Student: The target is an SGNH hydrolase-type esterase domain-containing protein from Caulobacter sp. Root655, possibly just one domain of it.

Target sequence: MKAINLGGGGKASPWGVSMLPRVVAARPDIVLVEFSVNDADIRLGVSLEQSRANARRIVDELKRRCPGVRICLMTMSPVLGVKALLRPMLGAYYDVWRAVAAESRVELIDIYPLWRRQSAARLRAMIPDGTHPTDAAALAITLPAVEHALSR

Starting minibinder: MRRRSLRIVVLNLFSASRRGRRRTSRNFLALARRVFPGVDVELIVLSADDDAGVTATVDDDGVLRLDFR

The predicted pose of the binder on its target:
């Protein structure tokens, strides 16, 4: 029996590219895309150059196949503890996705700075496994930023 | 007939756990309804457990509706 996938484990930008036909088939009005935190995981083998190319391909394909679609690229929370050791260049991956948003003239929802305002003790409580914020933390930080961006 | 729904695709934004994904989808849909009042919002969450690339909506009771295309 194959293990049931419980979420974003192993879900980096190459998977995002493979999902493009399904995204296009959904005929979206708005697409929110975040892969930068997982692209940074050295176990997944996604270089900065590949992360940039995948981000550009996702944007370019969506613009071409879904005219008028609103595309929002995103950064995400810090990563803590052991999980941070697996992502030694996390900031550089966030910078790649910020740069692609600017160069492609699509929206950016830059979550990372909002999380960095929190104290180290609060971050440890809010991200107990080092990578996945609690639902309460997401409600307090991530979702209000998304709401503000979508309201524009 | 005028457009009846707004389709929002969320690619890889949710929790790794199934319980966390369900809760986050509910909260995101509530957020989308605040931003787009009076519009039917379809939230489509694509993850590794969405083998068919289906659309998913969360209604007022938190029930996911899947629509295959």
């Amino acid at each position: 029996m194959k293990a049931i996938n419980l979420g974003g484990g192993g879900k980096a930008s190459p998977w995002g590219v493979s999902m493009l036909p399904r995204v296009v088939a959904a005929r979206p009005d708005i697409v929110l895309v975040e892969f930068s935190v997982n692209d940074a995981d050295i176990r997944l083998g996604v270089s900065l150059e590949q992360s940039r190319a995948n981000a550009r391909r996702i944007v370019d394909e969506l613009k071409r196949r879904c005219p008028g679609v609103r595309i929002c690229l995103m950064t995400m929370s810090p990563v803590l503890g052991v999980k941070a050791l697996l992502r030694p260049m996390l900031g550089a991956y966030y910078d790649v996705w910020r740069a692609v948003a600017a160069e492609s003239r699509v929206e950016l929802i830059d979550i990372y700075p909002l999380w960095r305002r929190q104290s180290a003790a609060r971050l440890r409580a809010m991200i107990p496994d080092g990578t996945h914020p609690t639902d309460a933390a997401a409600l307090a930080i991530t979702l209000p930023a998304v709401e503000h961006a979508l309201s524009r | 007939m005028r457009r009846r729904s707004l389709r929002i695709v969320v690619l890889n934004l949710f929790s790794a756990s199934r319980r966390g994904r369900r809760r986050t989808s509910r909260n995101f849909l509530a957020l989308a309804r605040r931003v787009f009042p009076g519009v039917d919002v379809e939230l489509i969450v694509l993850s590794a457990d969405d083998d068919a690339g289906v659309t998913a909506t969360v209604d007022d009771d938190g029930v996911l509706r899947l629509d295959f295309r």

Tutor: Every structure and binding outcome here is computed rather than measured.

Student: What does the binder edit Thr24Arg do to binding?

Tutor: It enhances predicted binding and is carried forward. Thr24, in the binder's helix, only grazes the target's Asp135. As the binder resettles, the longer, positive arginine forms a salt bridge with that aspartate and a hydrogen bond to the target's Pro133 backbone, which likely explains the gain.

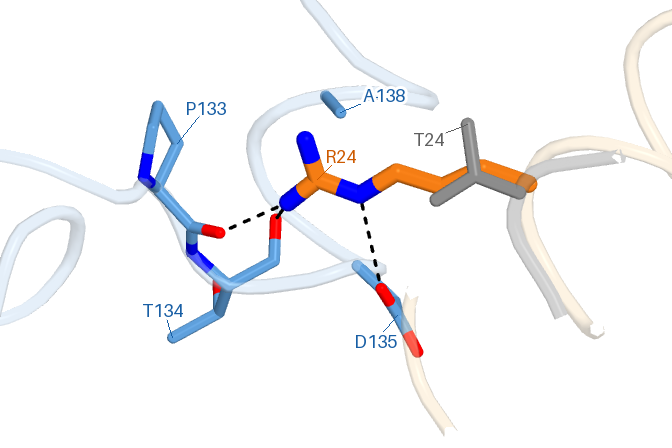
Thr24Arg near target Pro133 and Asp135, with the old side chain gray, the new one orange and target residues blue. Each close-up shows one of several predicted models, with close polar atoms joined by dashes; a bond that most other predictions lack is treated as absent in the text.

Student: Would the Ile8Val variant outcompete the running best?

Tutor: No, it is predicted to lose. Both residues, in the binder's first strand, rest against the target's Ile30. Valine is one carbon smaller and may fill the space less well, and the binder's Leu11 also loses touch with the target's Trp15.

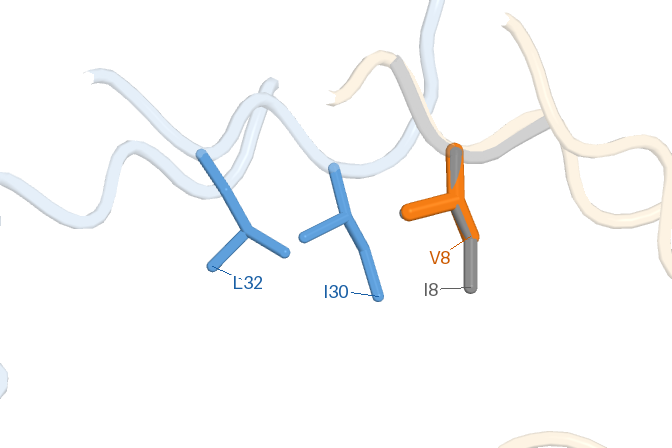
Ile8Val beside target Ile30 and Leu32.

Student: Claim: the Ala16Arg variant and the running best bind about equally. True or false?

Tutor: False; the variant is modelled to bind worse. Arginine in this loop leans on the target's His132, which alanine only brushes, but the binder's Ser15 loses its backbone hydrogen bond to that histidine. The extra bulk may disturb the loop.

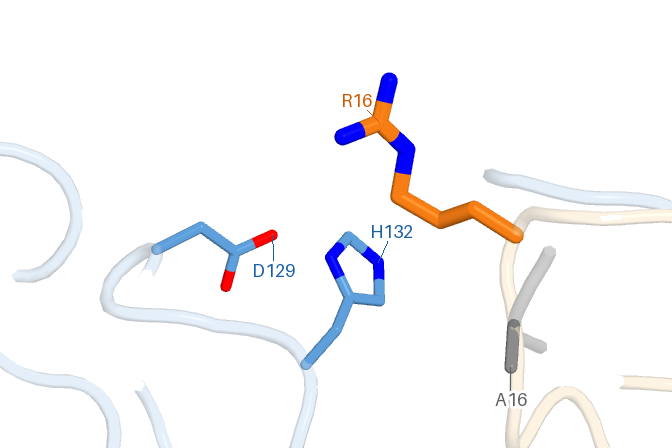
Ala16Arg near target Asp129 and His132.

Student: Explain the effect of Leu6Pro.

Tutor: It severely impairs predicted binding. Leu6 lies against the target's Asp29, whereas the proline variant cannot be placed reliably at all. Proline restricts the backbone and lacks an amide hydrogen, so it may distort the start of the strand that pairs with the target.

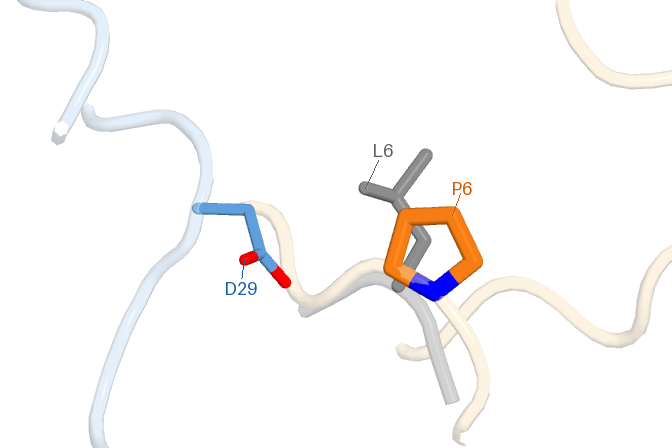
Leu6Pro beside target Asp29.

Student: Could Gly20Gln beat the running best?

Tutor: Yes, plausibly, according to the prediction, so it is kept. Gly20 in the helix makes no lasting contact, while glutamine hydrogen-bonds to the target's Asp135 and Pro133 backbone. The binder also moves, bringing its Phe14 against the target's Val37, Met76 and Thr131. Both changes could contribute.

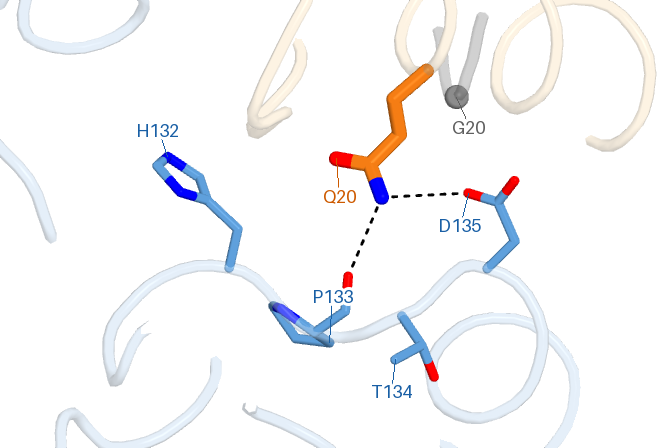
Gly20Gln near target His132, Pro133, Thr134 and Asp135.

Student: True or false: Arg34Leu binds about as well as the running best.

Tutor: False; its computed binding is far worse. Arg34 in the helix forms a salt bridge with the target's Glu147. Leucine cannot pair with that charge and finds no stable partner, and the binder changes position. The bridge appears to anchor this end of the helix.

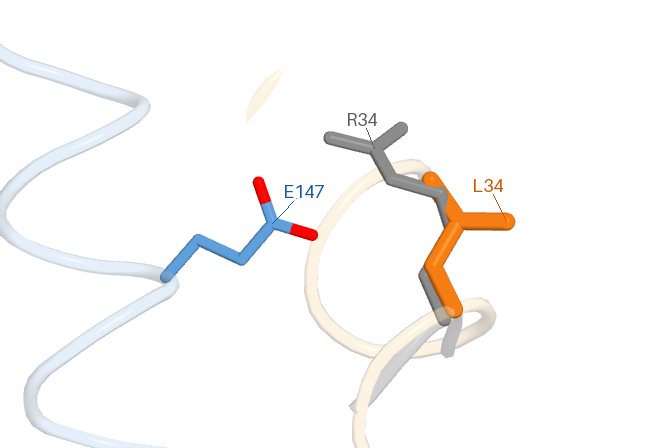
Arg34Leu opposite target Glu147.

Student: How does Arg7Gln affect binding?

Tutor: It sharply weakens predicted binding. Glutamine keeps the strand's backbone bonds to the target's Asp29 and Ile30 and touches Pro28, but loses arginine's hydrogen bonds to the backbone of the target's Ala26 and Arg27. Those bonds seem to outweigh any repulsion between the two arginines.

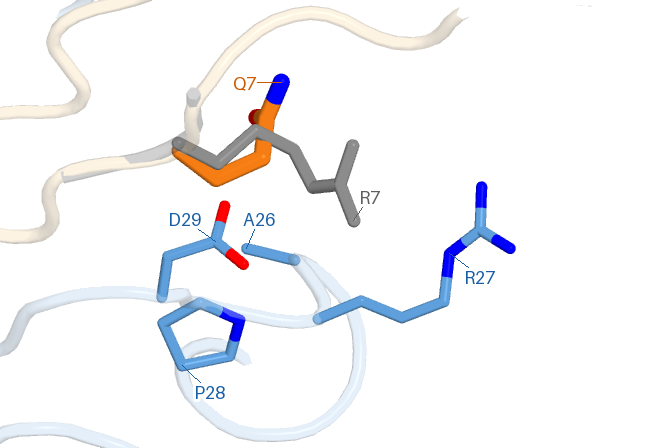
Arg7Gln near target Ala26, Arg27, Pro28 and Asp29.

Student: Would Leu11Ile outcompete the running best?

Tutor: No, it is expected to lose badly. Leu11, in the first strand, nestles among the target's Trp15, Val23 and Phe35. Isoleucine keeps the backbone pairing but trades Trp15 for Val31 and Val33 as the binder shifts. Branching nearer the backbone probably suits this pocket poorly.

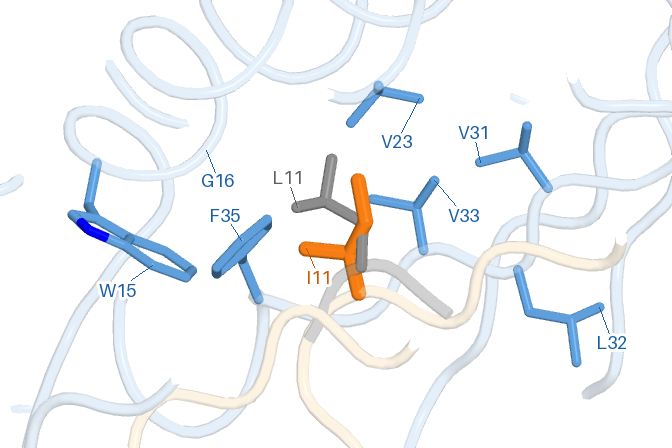
Leu11Ile among target Trp15, Val23, Val31, Val33 and Phe35.

Student: Claim: Leu6Glu and the running best bind about equally. True or false?

Tutor: False; the variant is predicted to bind far worse. Glutamate still touches the target's Asp29, but now two negative charges meet. Repulsion may be why the binder moves and its Arg4 loses a salt bridge to that aspartate.

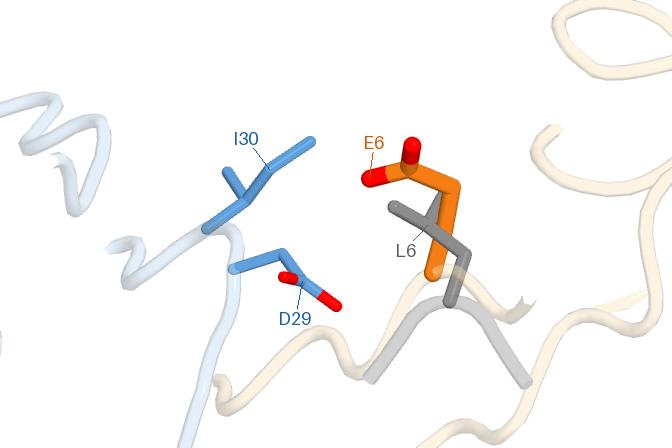
Leu6Glu beside target Asp29 and Ile30.

Student: What does Val9Gln do?

Tutor: It greatly impairs modelled binding. Glutamine keeps valine's strand pairing and its contacts with the target's Val23, Pro28 and Val31, but a polar amide probably sits badly among those nonpolar side chains. The binder also shifts, parting its Leu11 from the target's Trp15.

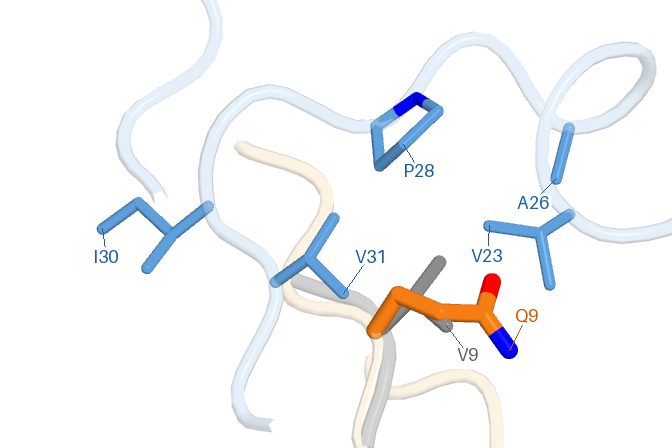
Val9Gln among target Val23, Pro28 and Val31.

Student: Would Phe14Leu win against the running best?

Tutor: No, the prediction has it losing. From its loop, Phe14 touches the target's Val37, Met76, Thr131, His132 and Pro133. Leucine holds none of them steadily, and the binder's Gln20 loses its hydrogen bonds in the altered pose. This hollow seems to need the broad aromatic ring.

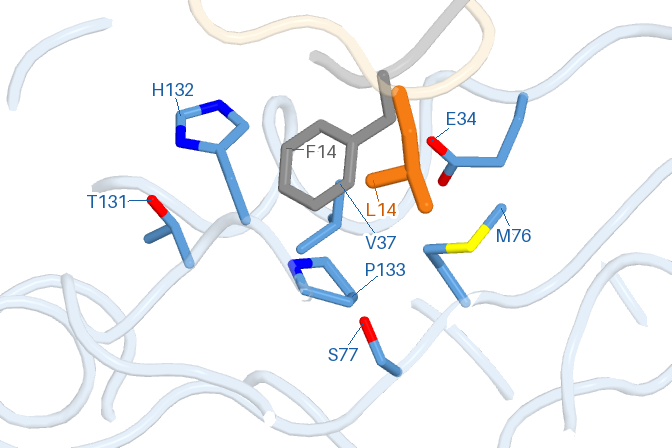
Phe14Leu near target Val37, Met76, Thr131, His132 and Pro133.

Student: True or false: Ala48Asp binds about as well as the running best.

Tutor: False; predicted binding is much worse. Aspartate in this loop keeps alanine's contacts with the target's Lys11 and Trp15 and even adds a salt bridge to the lysine. Elsewhere, binder Ser15 loses its bond to target His132, and binder Phe28 leaves target Val146. The local contacts don't explain so large a drop.

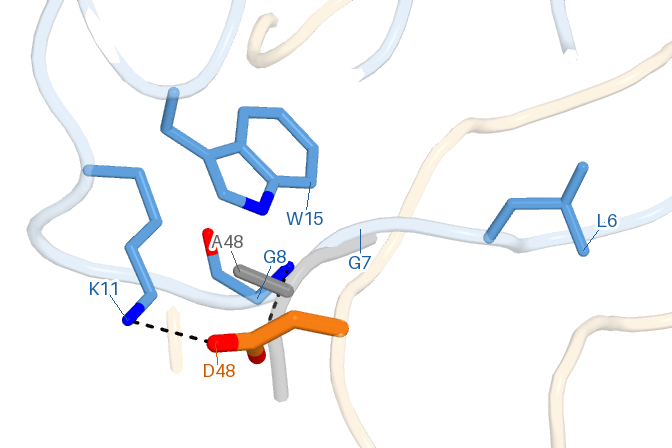
Ala48Asp near target Lys11 and Trp15, with the old binder laid onto the new pose.

Student: Explain what Ser15Val does to binding.

Tutor: It enhances predicted binding and joins the running best. This loop residue gives up its backbone hydrogen bond to the target's His132, which valine only skims, and Gln20 and Arg24 of the binder each lose a hydrogen bond. However, the binder's Phe14, Arg24 and Phe28 gain contacts with the target's Asn38, Ala138 and Leu143, respectively. The benefit may be indirect, through better seating of the loop and helix.

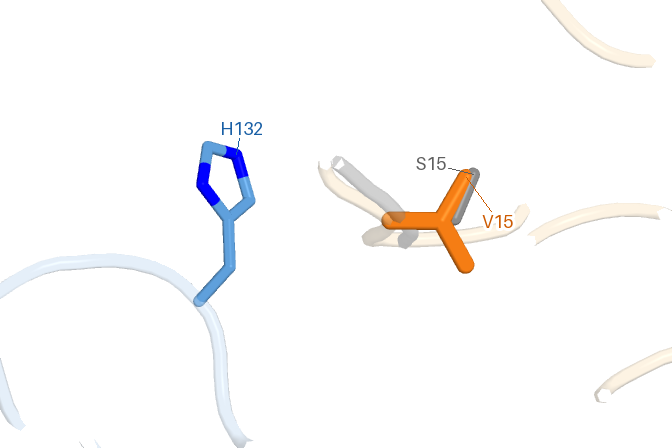
Ser15Val beside target His132.

Student: Would Ser47Asp outcompete the running best?

Tutor: No, it is expected to lose. Ser47, in a loop, just brushes the target's Trp15. Aspartate adds only faint contacts with the target's Asn5 and Gly7 to Gly9, and the binder shifts. Perhaps a larger side chain is awkward here.

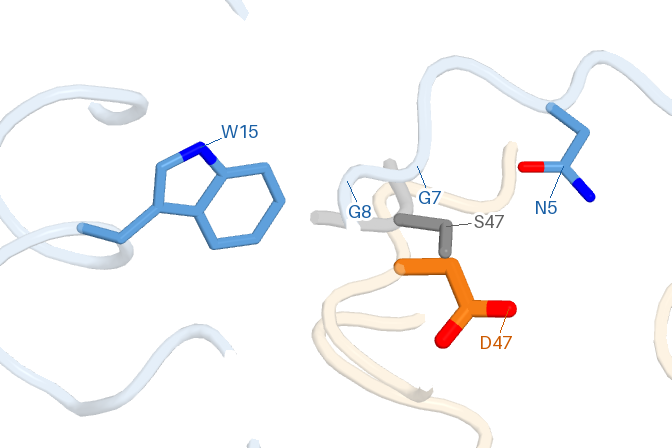
Ser47Asp near target Asn5, Gly7, Gly8 and Trp15.

Student: Claim: Ala48Gly and the running best bind about equally. True or false?

Tutor: True, as modelled, so alanine stays. Without the methyl group, contact with the target's Lys11 and Trp15 becomes slight. That packing apparently matters little, and the position tolerates shrinking better than it does aspartate.

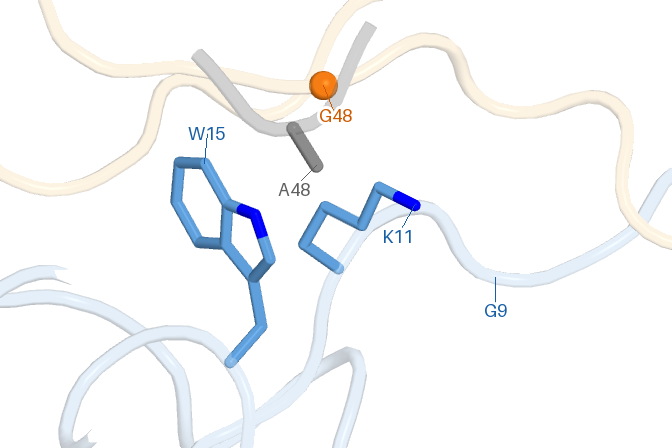
Ala48Gly near target Gly9, Lys11 and Trp15.

Student: What is the effect of Leu46Ile?

Tutor: It leaves predicted binding about unchanged, and leucine is retained. In the binder's second strand, both residues lie against the target's Met19, Arg22 and Val23, and isoleucine also reaches Trp15. This patch seems to accept either hydrophobic shape.

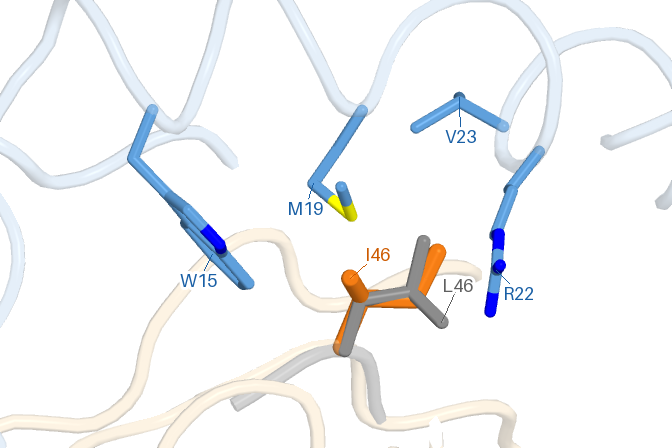
Leu46Ile against target Trp15, Met19, Arg22 and Val23.

Student: Could Ser47His beat the running best?

Tutor: No, it is predicted to lose. Histidine replaces serine's light touch on the target's Trp15 with packing against Lys11, yet the added contact doesn't pay off. Together with the aspartate result, this suggests a preference for a small residue.

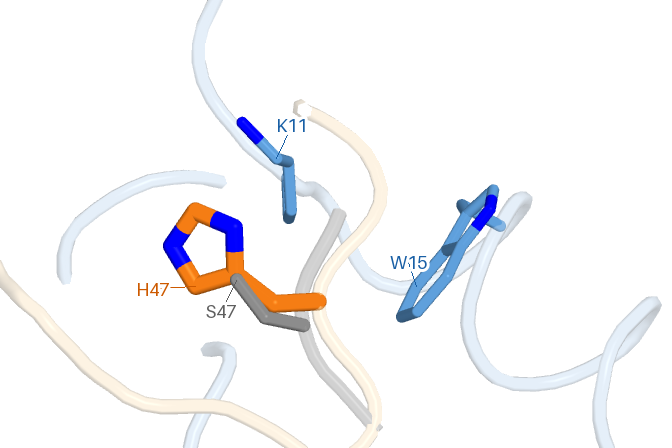
Ser47His near target Lys11 and Trp15.

Student: Which design is best overall?

Tutor: The one carrying Ser15Val+Gly20Gln+Thr24Arg. It is predicted to bind far better than the start, with a confidently modelled interface.

Final sequence: MRRRSLRIVVLNLFVASRRQRRRRSRNFLALARRVFPGVDVELIVLSADDDAGVTATVDDDGVLRLDFR

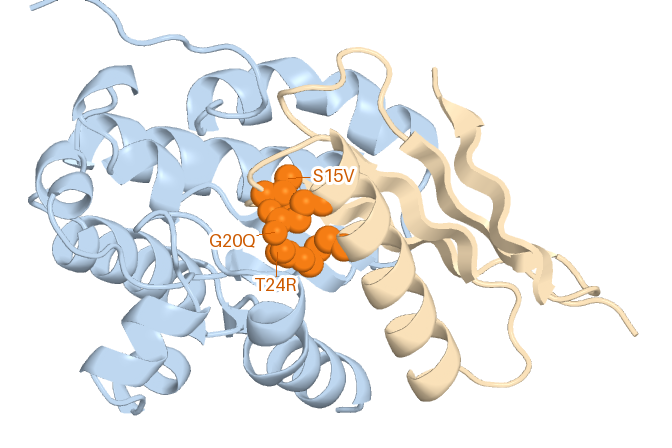
The final complex, with the target pale blue, the binder pale orange and the side chains that differ from the start as orange spheres.

Student: What does this target want from a binder?

Tutor: The predictions favor a strand that pairs with the target's backbone from Asp29 to Glu34. On the binder, it needs hydrophobic side chains of the right shape at Ile8, Val9 and Leu11, plus Arg7 to reach the backbone at the target's Ala26. In the following loop, they favor aromatic Phe14 in the hollow by the target's Met76 and His132, valine at 15 and a small residue at 16.

Along the binder's helix, they favor long polar side chains: Gln20 and Arg24 at the target's Pro133 and Asp135, and Arg34 at its Glu147. Between these, binder Phe28 and Leu31 cover the target's Leu143, though neither is varied here. Binder position 46 takes leucine or isoleucine, while 47 and 48 do best small.

They argue against proline or negative charge at binder position 6, a polar residue at 9, isoleucine at 11, aspartate at 48, and giving up Arg7 or Arg34. An extra contact, even a salt bridge, does not guarantee better predicted binding.